The target is the CRISPR system Cms protein Csm2 from Thermotoga, or possibly one domain of it.

Target sequence: MEKENISLKKDVKELVREAERLSQELKKLKLNTTQLRKFHGYLTKIWSKYIYRKNEYSDHPEVFRKEILDDIHFMKIFLAYQVGRGQSGVEKLKETLEPLIDEIENGKDFEKFKKFYDAIVAYHKFYLSKENSEEDK

Starting nanobody, numbered sequentially like the target: EVQLVESGGGLVQAGGSLGLSCSASGLSIEFNIMGWYRQAPGKQREFVARILGRPPPYYADTVKGRFTISRDNAKNTVYLQMNSLKPEDTAVYYCSSLTLDDERYWGQGTLVTVSS

The predicted pose of the binder on its target:
């Protein structure tokens, strides 16, 4: 039953620690880098749009909601599609990310979410590279 | 334009110490796997160390206990402290950055020569 209440209200250091724990669990569930990268690509597009006009979004929350938040909620459709393929690692990722996506109300929330997801990808990649086999690529 | 620039190489006697640094520009290293590799004359490039953040760094067995990798994200810089140097540590040392998108960047390298 113990579902840690991962929340964007936690400080960044705690979120990054939760991302590390999740990345290890996703590795045990055999989530591969390709699946993480597909969602990361989606997120990166939205992030680039946000960063380009960050000051405007900070000054005008209604513009943020209309232009960024709708795209963020659309990411949940992508996650649902991936789970429909019957992969347990993707289901765990969806279960973790959807509540966090629902918590995003402003740019600061989005920045925390982006950092959380980037940390998941980074830790997942780092633990896969624990073996020295990646150095030859 | 992404650039990794190593510095700190030089000539040092066996048993000595040397610190290398690698300054990155054109990207943030915060969630990149940073590493050091080395290539001795006539040999293939080999792994030395890699670091991300909170987890302990990984080291090649040949350098464990003697080398320490560290990073300073605020300075966008990664370091390699090399102690108890041996002649077989003589090589060109390369900084490496592996991005979240699986792009790997290399520096130009810095020569470390360890004399008897």
């Amino acid at each position: 039953m113990e579902k840690e209440n991962i929340s964007l209200k936690k400080d960044v250091k705690e979120l990054v620690r939760e991302a590390e724990r999740l990345s290890q669990e996703l590795k045990k569930l055999k989530l591969n880098t390709t699946q993480l990268r597909k969602f990361h690509g989606y997120l990166t597009k939205i992030w680039s749009k946000y960063i380009y006009r960050k000051n405007e979004y900070s000054d005008h929350p209604e513009v943020f909601r209309k232009e960024i938040l709708d795209d963020i909620h659309f990411m949940k459709i992508f996650l649902a599609y991936q789970v429909g393929r019957g992969q347990s690692g993707v289901e765990k990722l969806k279960e973790t990310l959807e509540p966090l996506i629902d918590e995003i109300e402003n740019g600061k929330d989005f920045e925390k979410f982006k950092k959380f997801y980037d940390a998941i990808v980074a830790y997942h990649k780092f633990y896969l590279s624990k073996e020295n086999s990646e150095e030859d690529k | 334009e992404v650039q990794l620039v190593e510095s700190g190489g030089g000539l040092v006697q066996a048993g000595g110490s040397l610190g290398l640094s690698c300054s990155a520009s054109g990207l943030s290293i915060e969630f990149n796997i940073m590493g050091w590799y080395r290539q001795a004359p006539g040999k293939q490039r080999e792994f030395v160390a890699r670091i991300l953040g909170r987890p302990p760094p990984y080291y090649a067995d040949t350098v464990k206990g003697r080398f320490t990798i560290s990073r300073d994200n605020a300075k966008n810089t990664v370091y390699l402290q090399m102690n108890s140097l041996k002649p077989e540590d003589t090589a060109v040392y390369y900084c490496s950055s592996l991005t979240l998108d699986d792009e790997r960047y290399w520096g130009q390298g810095t020569l470390v020569t360890v004399s008897s």

Every structure and binding outcome described here is a computational prediction, and none is a measurement.

## Design 1: positions 58 and 103

What happens when the nanobody takes Tyr58Asp in CDR2 and Glu103Arg in CDR3?

Prediction: It becomes a better predicted binder. Tyr58 lies against the target's Phe126 and Lys130, while the shorter Asp only grazes them. A negative charge may suit this lysine-bearing patch, though either replacement could be responsible. Position 103 makes no lasting contact with either side chain, and the binder's Arg50 shifts its hydrogen bond from the backbone of target Ser129 to that of Phe126. This design becomes the parent sequence, on which further replacements are made.

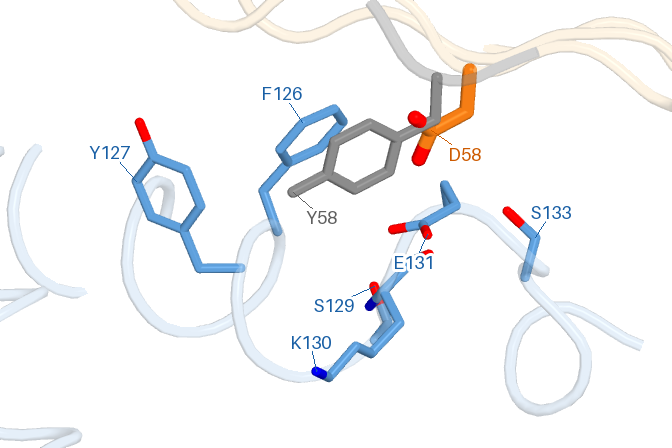
Tyr58Asp near Phe126, Ser129 and Lys130, with the old side chain gray, the new one orange and target residues blue. The close-ups each come from a single predicted structure, whose polar contacts are dashed; the text follows the consensus of the predictions, so the two can differ.

## Design 2: positions 31 and 58

How does the parent sequence respond to Phe31Asp in CDR1 together with Asp58Leu?

Prediction: Predicted affinity falls sharply, and the model finds no reliable binding arrangement. In the parent, Phe31 covers the target's Val16, Lys115, Asp118, Ala119 and Ala122. An aspartate would bring charge to a partly nonpolar patch that already holds an acid, a plausible cost, although Leu58 may contribute too. Both replacements are dropped.

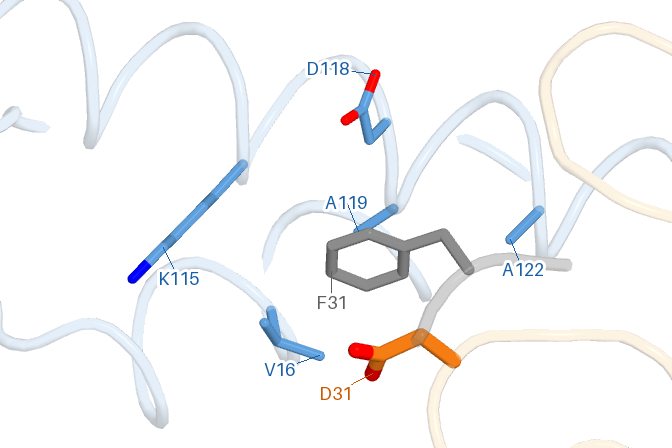
Phe31Asp with target Val16, Lys115, Asp118, Ala119 and Ala122.

## Design 3: positions 29 and 55

What comes of pairing Ile29Leu in CDR1 with Pro55Gly in CDR2?

Prediction: The pair outperforms the parent in silico. Position 29 has no stable target contact before or after. Pro55 rests on the target's Tyr123, Phe126 and Tyr127, whereas Gly only brushes Glu20 and Tyr123. The binder's Arg54 loses a salt bridge to target Glu20 but also escapes the like charge of Arg17, and the binder's Thr99 gains a backbone hydrogen bond to target Lys125. Removing proline's rigid ring may let the loop settle differently, though its effect is not isolated. Both replacements join the parent sequence.

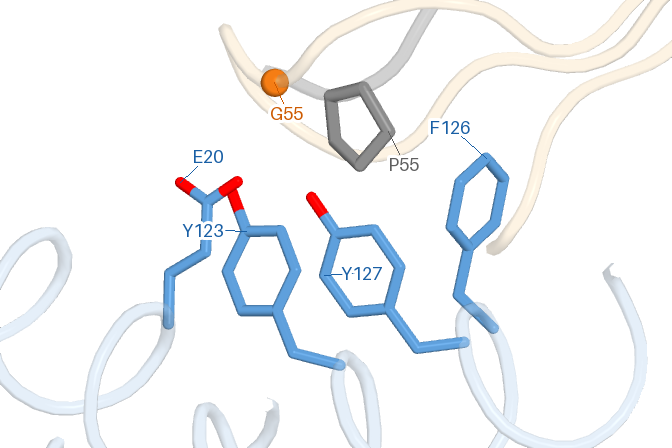
Pro55Gly beside target Glu20, Tyr123, Phe126 and Tyr127.

## Design 4: positions 30 and 99

How does the binder fare with Glu30Asp in CDR1 and Thr99Tyr in CDR3?

Prediction: It is predicted to bind much more weakly. Glu30 forms a salt bridge with target Lys115, which Asp, one carbon shorter, apparently cannot reach. Tyr99 hardly meets target Lys125, and the backbone hydrogen bonds to that lysine from binder positions 99 and 100 disappear. With losses in both loops, the blame cannot be divided. The parent stays.

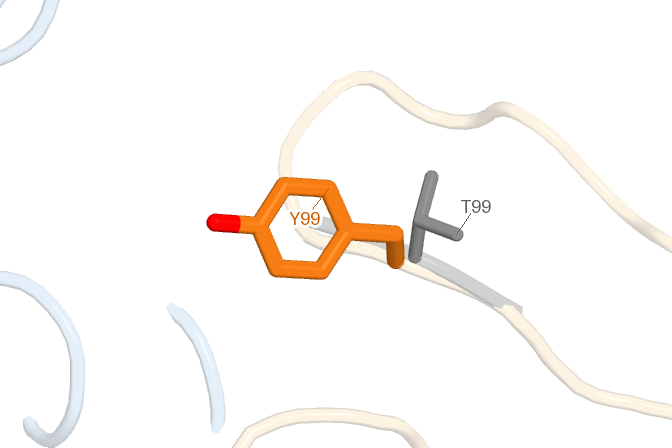
Thr99Tyr, with no target residue near enough to be drawn.

## Design 5: positions 33 and 102

What is the effect of Ile33Val in CDR1 combined with Asp102Leu in CDR3?

Prediction: Predicted affinity is far lower, with no dependable model of the complex. The parent's Ile33 sits against target Lys125 and Phe126, and its Asp102 forms salt bridges with target Arg37 and Lys125. Valine offers less nonpolar surface and leucine cannot pair with a charge, so either could be costly. Neither is kept.

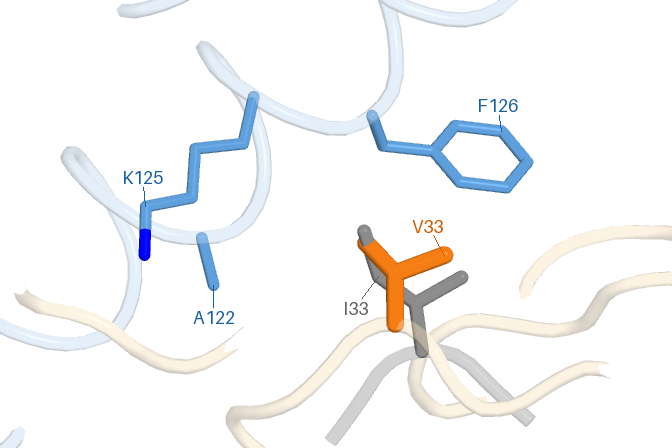
Ile33Val next to target Ala122, Lys125 and Phe126.

## Design 6: positions 30 and 58

What follows when Glu30Asp is combined with Asp58Phe?

Prediction: The result is a much poorer predicted binder. Asp30 again misses target Lys115. In this parent, Asp58 touches target Lys130 and forms a salt bridge with Lys137, while Phe only skims Phe126. The binder's Arg50 also loses its hydrogen bond to target Ser129. Giving up charge pairs at both positions probably hurts, and the parent is retained.

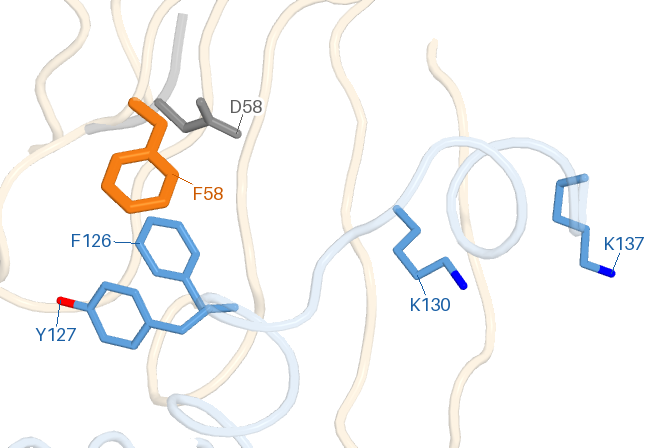
Asp58Phe among target Phe126, Tyr127, Lys130 and Lys137.

## Design 7: position 31

What does Phe31Leu do on its own?

Prediction: Predicted affinity is essentially unchanged. Like Phe, Leu contacts the target's Lys115, Asp118 and Ala119, and it trades Val16 for Ala122. This suggests that the patch accepts a sizeable nonpolar side chain without requiring a ring. The parent keeps Phe31.

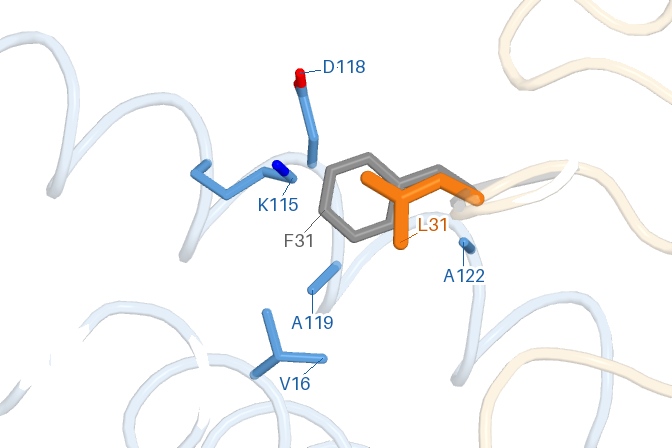
Phe31Leu against target Val16, Lys115, Asp118, Ala119 and Ala122.

## Design 8: positions 50 and 99

Where do Arg50Ser in CDR2 and Thr99Tyr leave the binder?

Prediction: It underperforms badly in silico, and its placement on the target becomes uncertain. Arg50 lies along target Phe126 and hydrogen-bonds to that residue's backbone and to Ser129, despite the nearby positive charge of Lys137. Serine is probably too short to do the same. However, Tyr99 also appears in the much weaker Design 4 prediction, so it may account for some or all of the loss. Both are discarded.

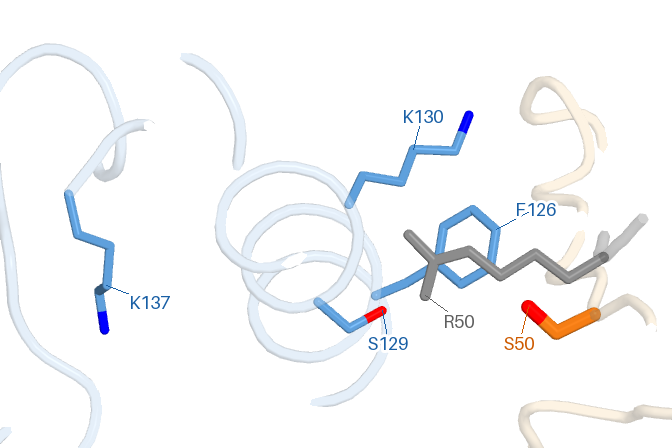
Arg50Ser with target Phe126, Ser129, Lys130 and Lys137.

## Design 9: positions 98 and 104

How do Leu98Phe and Arg104Ile, both in CDR3, affect binding?

Prediction: Predicted affinity drops steeply. Phe98 leans on target Lys125 just as Leu does, while Ile104 loses the hydrogen bond from Arg104 to the backbone of target Lys137. The binder's Arg50 picks up contact with target Lys130. These modest shifts do not readily explain so large a fall, and the parent is unchanged.

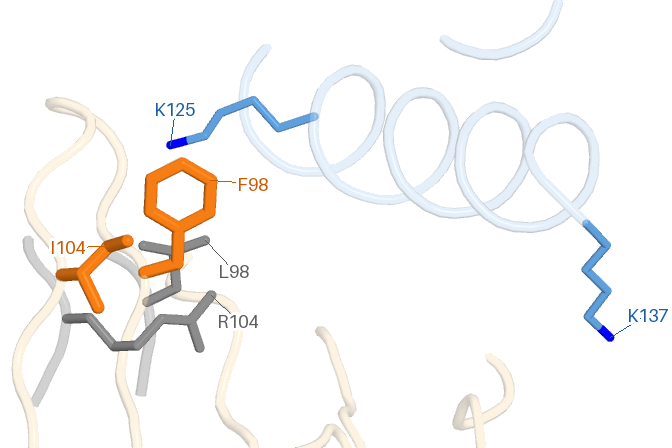
Leu98Phe and Arg104Ile near target Lys125 and Lys137.

## Design 10: position 58

What happens with Asp58Ile alone?

Prediction: The design is predicted to bind more weakly. Ile settles against target Phe126 and Tyr127, giving up Asp's contact with Lys130 and salt bridge to Lys137. The hydrogen bond from binder Arg50 to target Ser129 goes as well. This single replacement suggests that the acid's polar interactions are worth more here than added nonpolar contact. Asp58 stays.

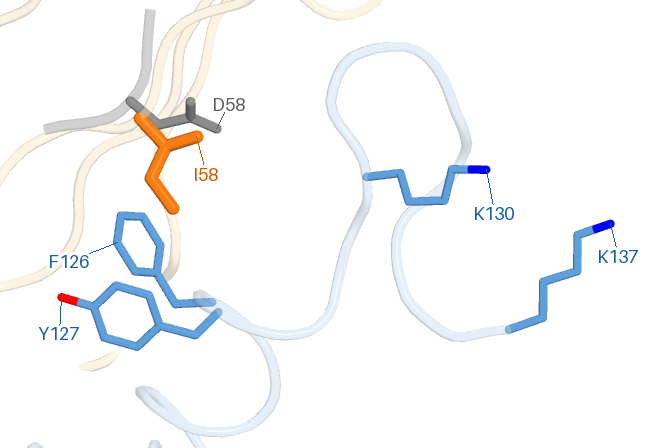
Asp58Ile beside target Phe126, Tyr127, Lys130 and Lys137.

## Design 11: position 52

How much difference does Leu52Val in CDR2 make?

Prediction: It underperforms the parent by a wide margin in silico. Yet Val touches target Ala122, Tyr123 and Phe126 just as Leu does, and the binder's Arg54 gains a backbone hydrogen bond to Tyr123. The contacts alone do not explain the loss, though the shorter valine may fill the space less snugly. Leu52 is retained.

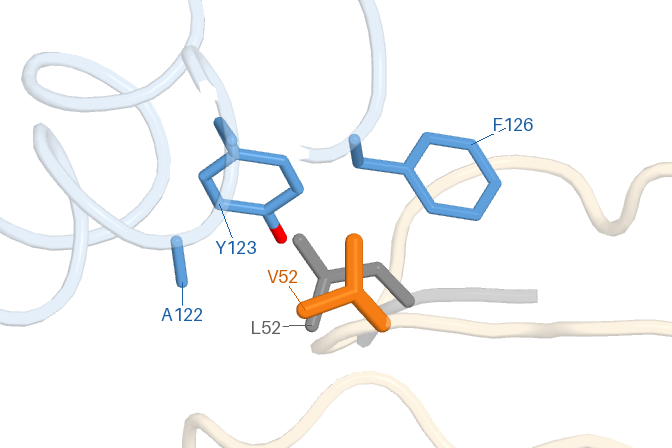
Leu52Val against target Ala122, Tyr123 and Phe126.

## Design 12: positions 31 and 55

What results from Phe31Trp together with Gly55Ile?

Prediction: This is a far poorer predicted binder. Trp31 exchanges contact with target Lys115 for Ala122, and Ile55 presses on target Glu20, Tyr123, Phe126 and Tyr127, where Gly makes little contact. The backbone hydrogen bond from binder Thr99 to target Lys125 is lost. Added bulk at either position may nudge the binder out of place. Neither replacement carries forward.

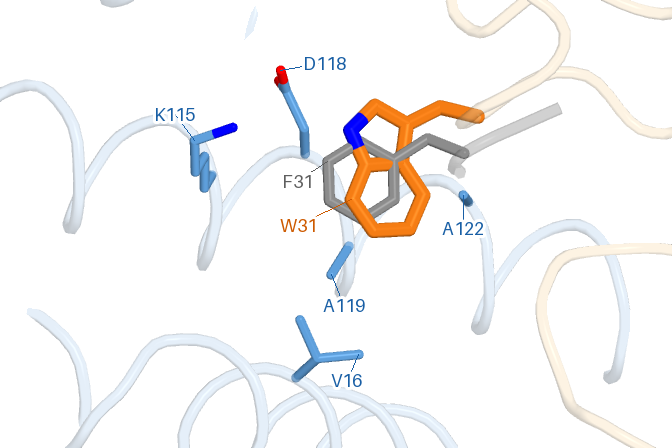
Phe31Trp with target Val16, Asp118, Ala119 and Ala122.

## Design 13: position 55

What does Gly55Ala do by itself?

Prediction: Predicted affinity rises. Where Gly only brushes the surface, Ala's methyl group nestles against target Tyr123, Phe126 and Tyr127. The binder's Arg54 gains a backbone hydrogen bond to Tyr123, although it also nears the like-charged target Arg17. Alanine seems to recover proline's aromatic contacts without its backbone constraint. It enters the parent sequence.

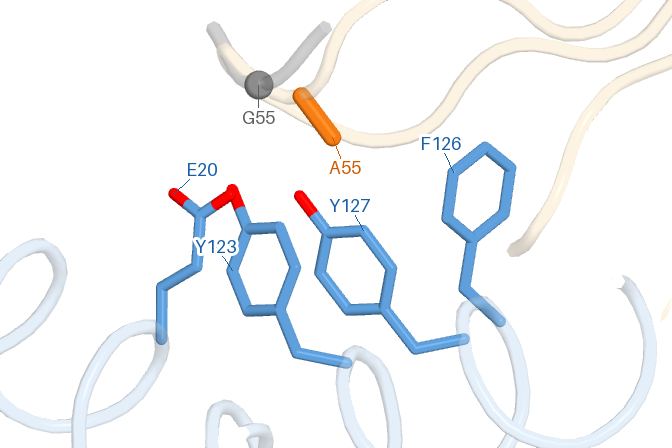
Gly55Ala beside target Glu20, Tyr123, Phe126 and Tyr127.

## Design 14: positions 30 and 58

How do Glu30Pro and Asp58Arg compare with the parent?

Prediction: Predicted affinity is lower. Pro30 gives up the salt bridge to target Lys115 and only grazes Asp118. Arg58 leaves target Lys130 for Phe126 and brings its positive charge close to target Lys27. The binder's Arg50 and Arg54 lose their hydrogen bonds to target Ser129 and Tyr123, respectively. Removing either acid could account for the decline, and the parent stands.

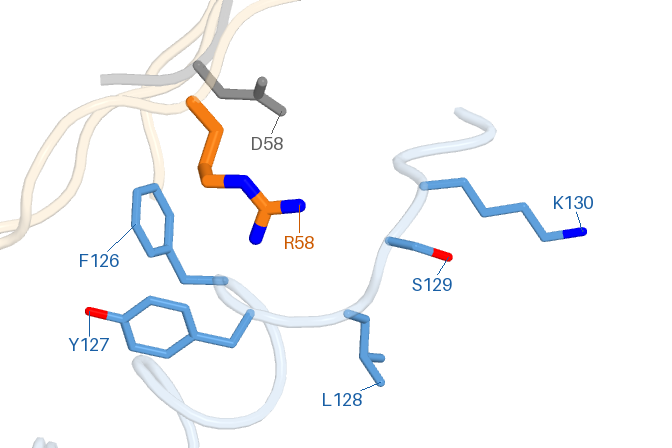
Asp58Arg near target Phe126, Tyr127, Ser129 and Lys130.

## Design 15: position 55

What is the outcome of Ala55Arg?

Prediction: The design is predicted to bind far more weakly. Arg forms a salt bridge with target Glu20 and still touches Tyr123 and Tyr127, but it loses Ala's contact with Phe126 and approaches the positive Lys130. The backbone hydrogen bond from binder Arg54 to target Tyr123 also disappears. The new salt bridge apparently cannot offset the bulk and repulsion, so Ala55 stays.

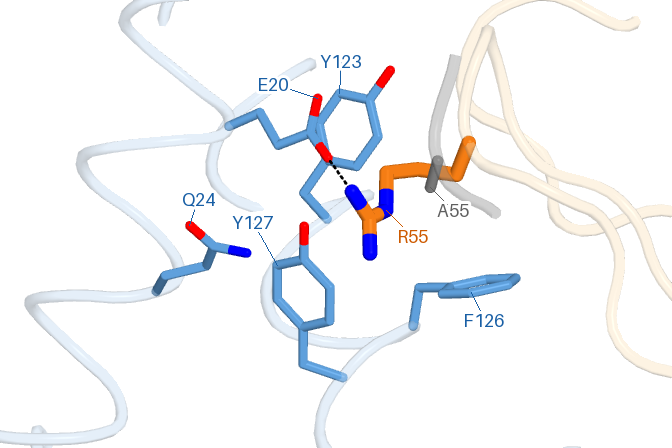
Ala55Arg with target Glu20, Tyr123, Phe126 and Tyr127.

## The resulting nanobody

Design 13 is the best overall. It carries Ile29Leu, Pro55Ala, Tyr58Asp and Glu103Arg, has a confidently modelled interface, and is predicted to bind far more tightly than the starting nanobody.

Final sequence: EVQLVESGGGLVQAGGSLGLSCSASGLSLEFNIMGWYRQAPGKQREFVARILGRAPPDYADTVKGRFTISRDNAKNTVYLQMNSLKPEDTAVYYCSSLTLDDRRYWGQGTLVTVSS

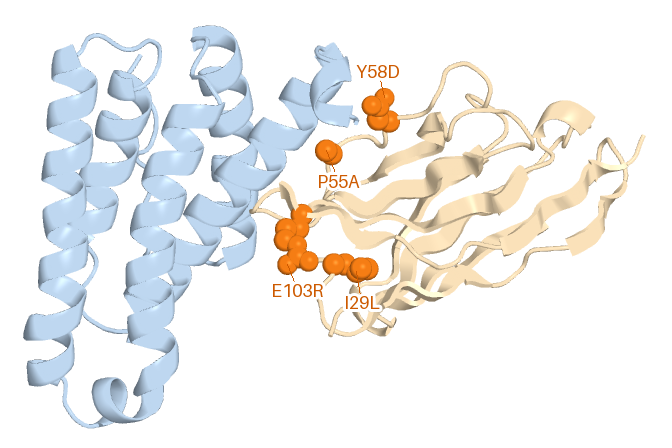
The whole final complex, with the target pale blue, the binder pale orange and the side chains that differ from the start as orange spheres.

## What the target wants

The predictions favor close nonpolar contact along the target's helical stretch from Lys115 to Lys130. On the binder, that means Phe or Leu at position 31, Leu at 52 and a small Ala at 55, against the target's aromatic residues. Ile33 and Leu98 also line this surface, though they are varied only alongside other replacements. Leu100, never varied, contacts target His40, Asp118, Val121 and Ala122.

Around this core, the predictions favor acids facing the target's positive charges: Glu30 toward Lys115, Asp58 near Lys130, and Asp102 toward Arg37 and Lys125. The binder's Arg50 adds hydrogen bonds to target Phe126 and Ser129. Among these polar positions, only 58 is tested alone.

The clearest things to avoid are Val at 52, Arg at 55 and Ile at 58. Paired replacements also argue, less directly, against Asp at 30 or 31 and Tyr at 99. In these predictions, a side chain's size and charge seem to matter more than how much of the target it touches.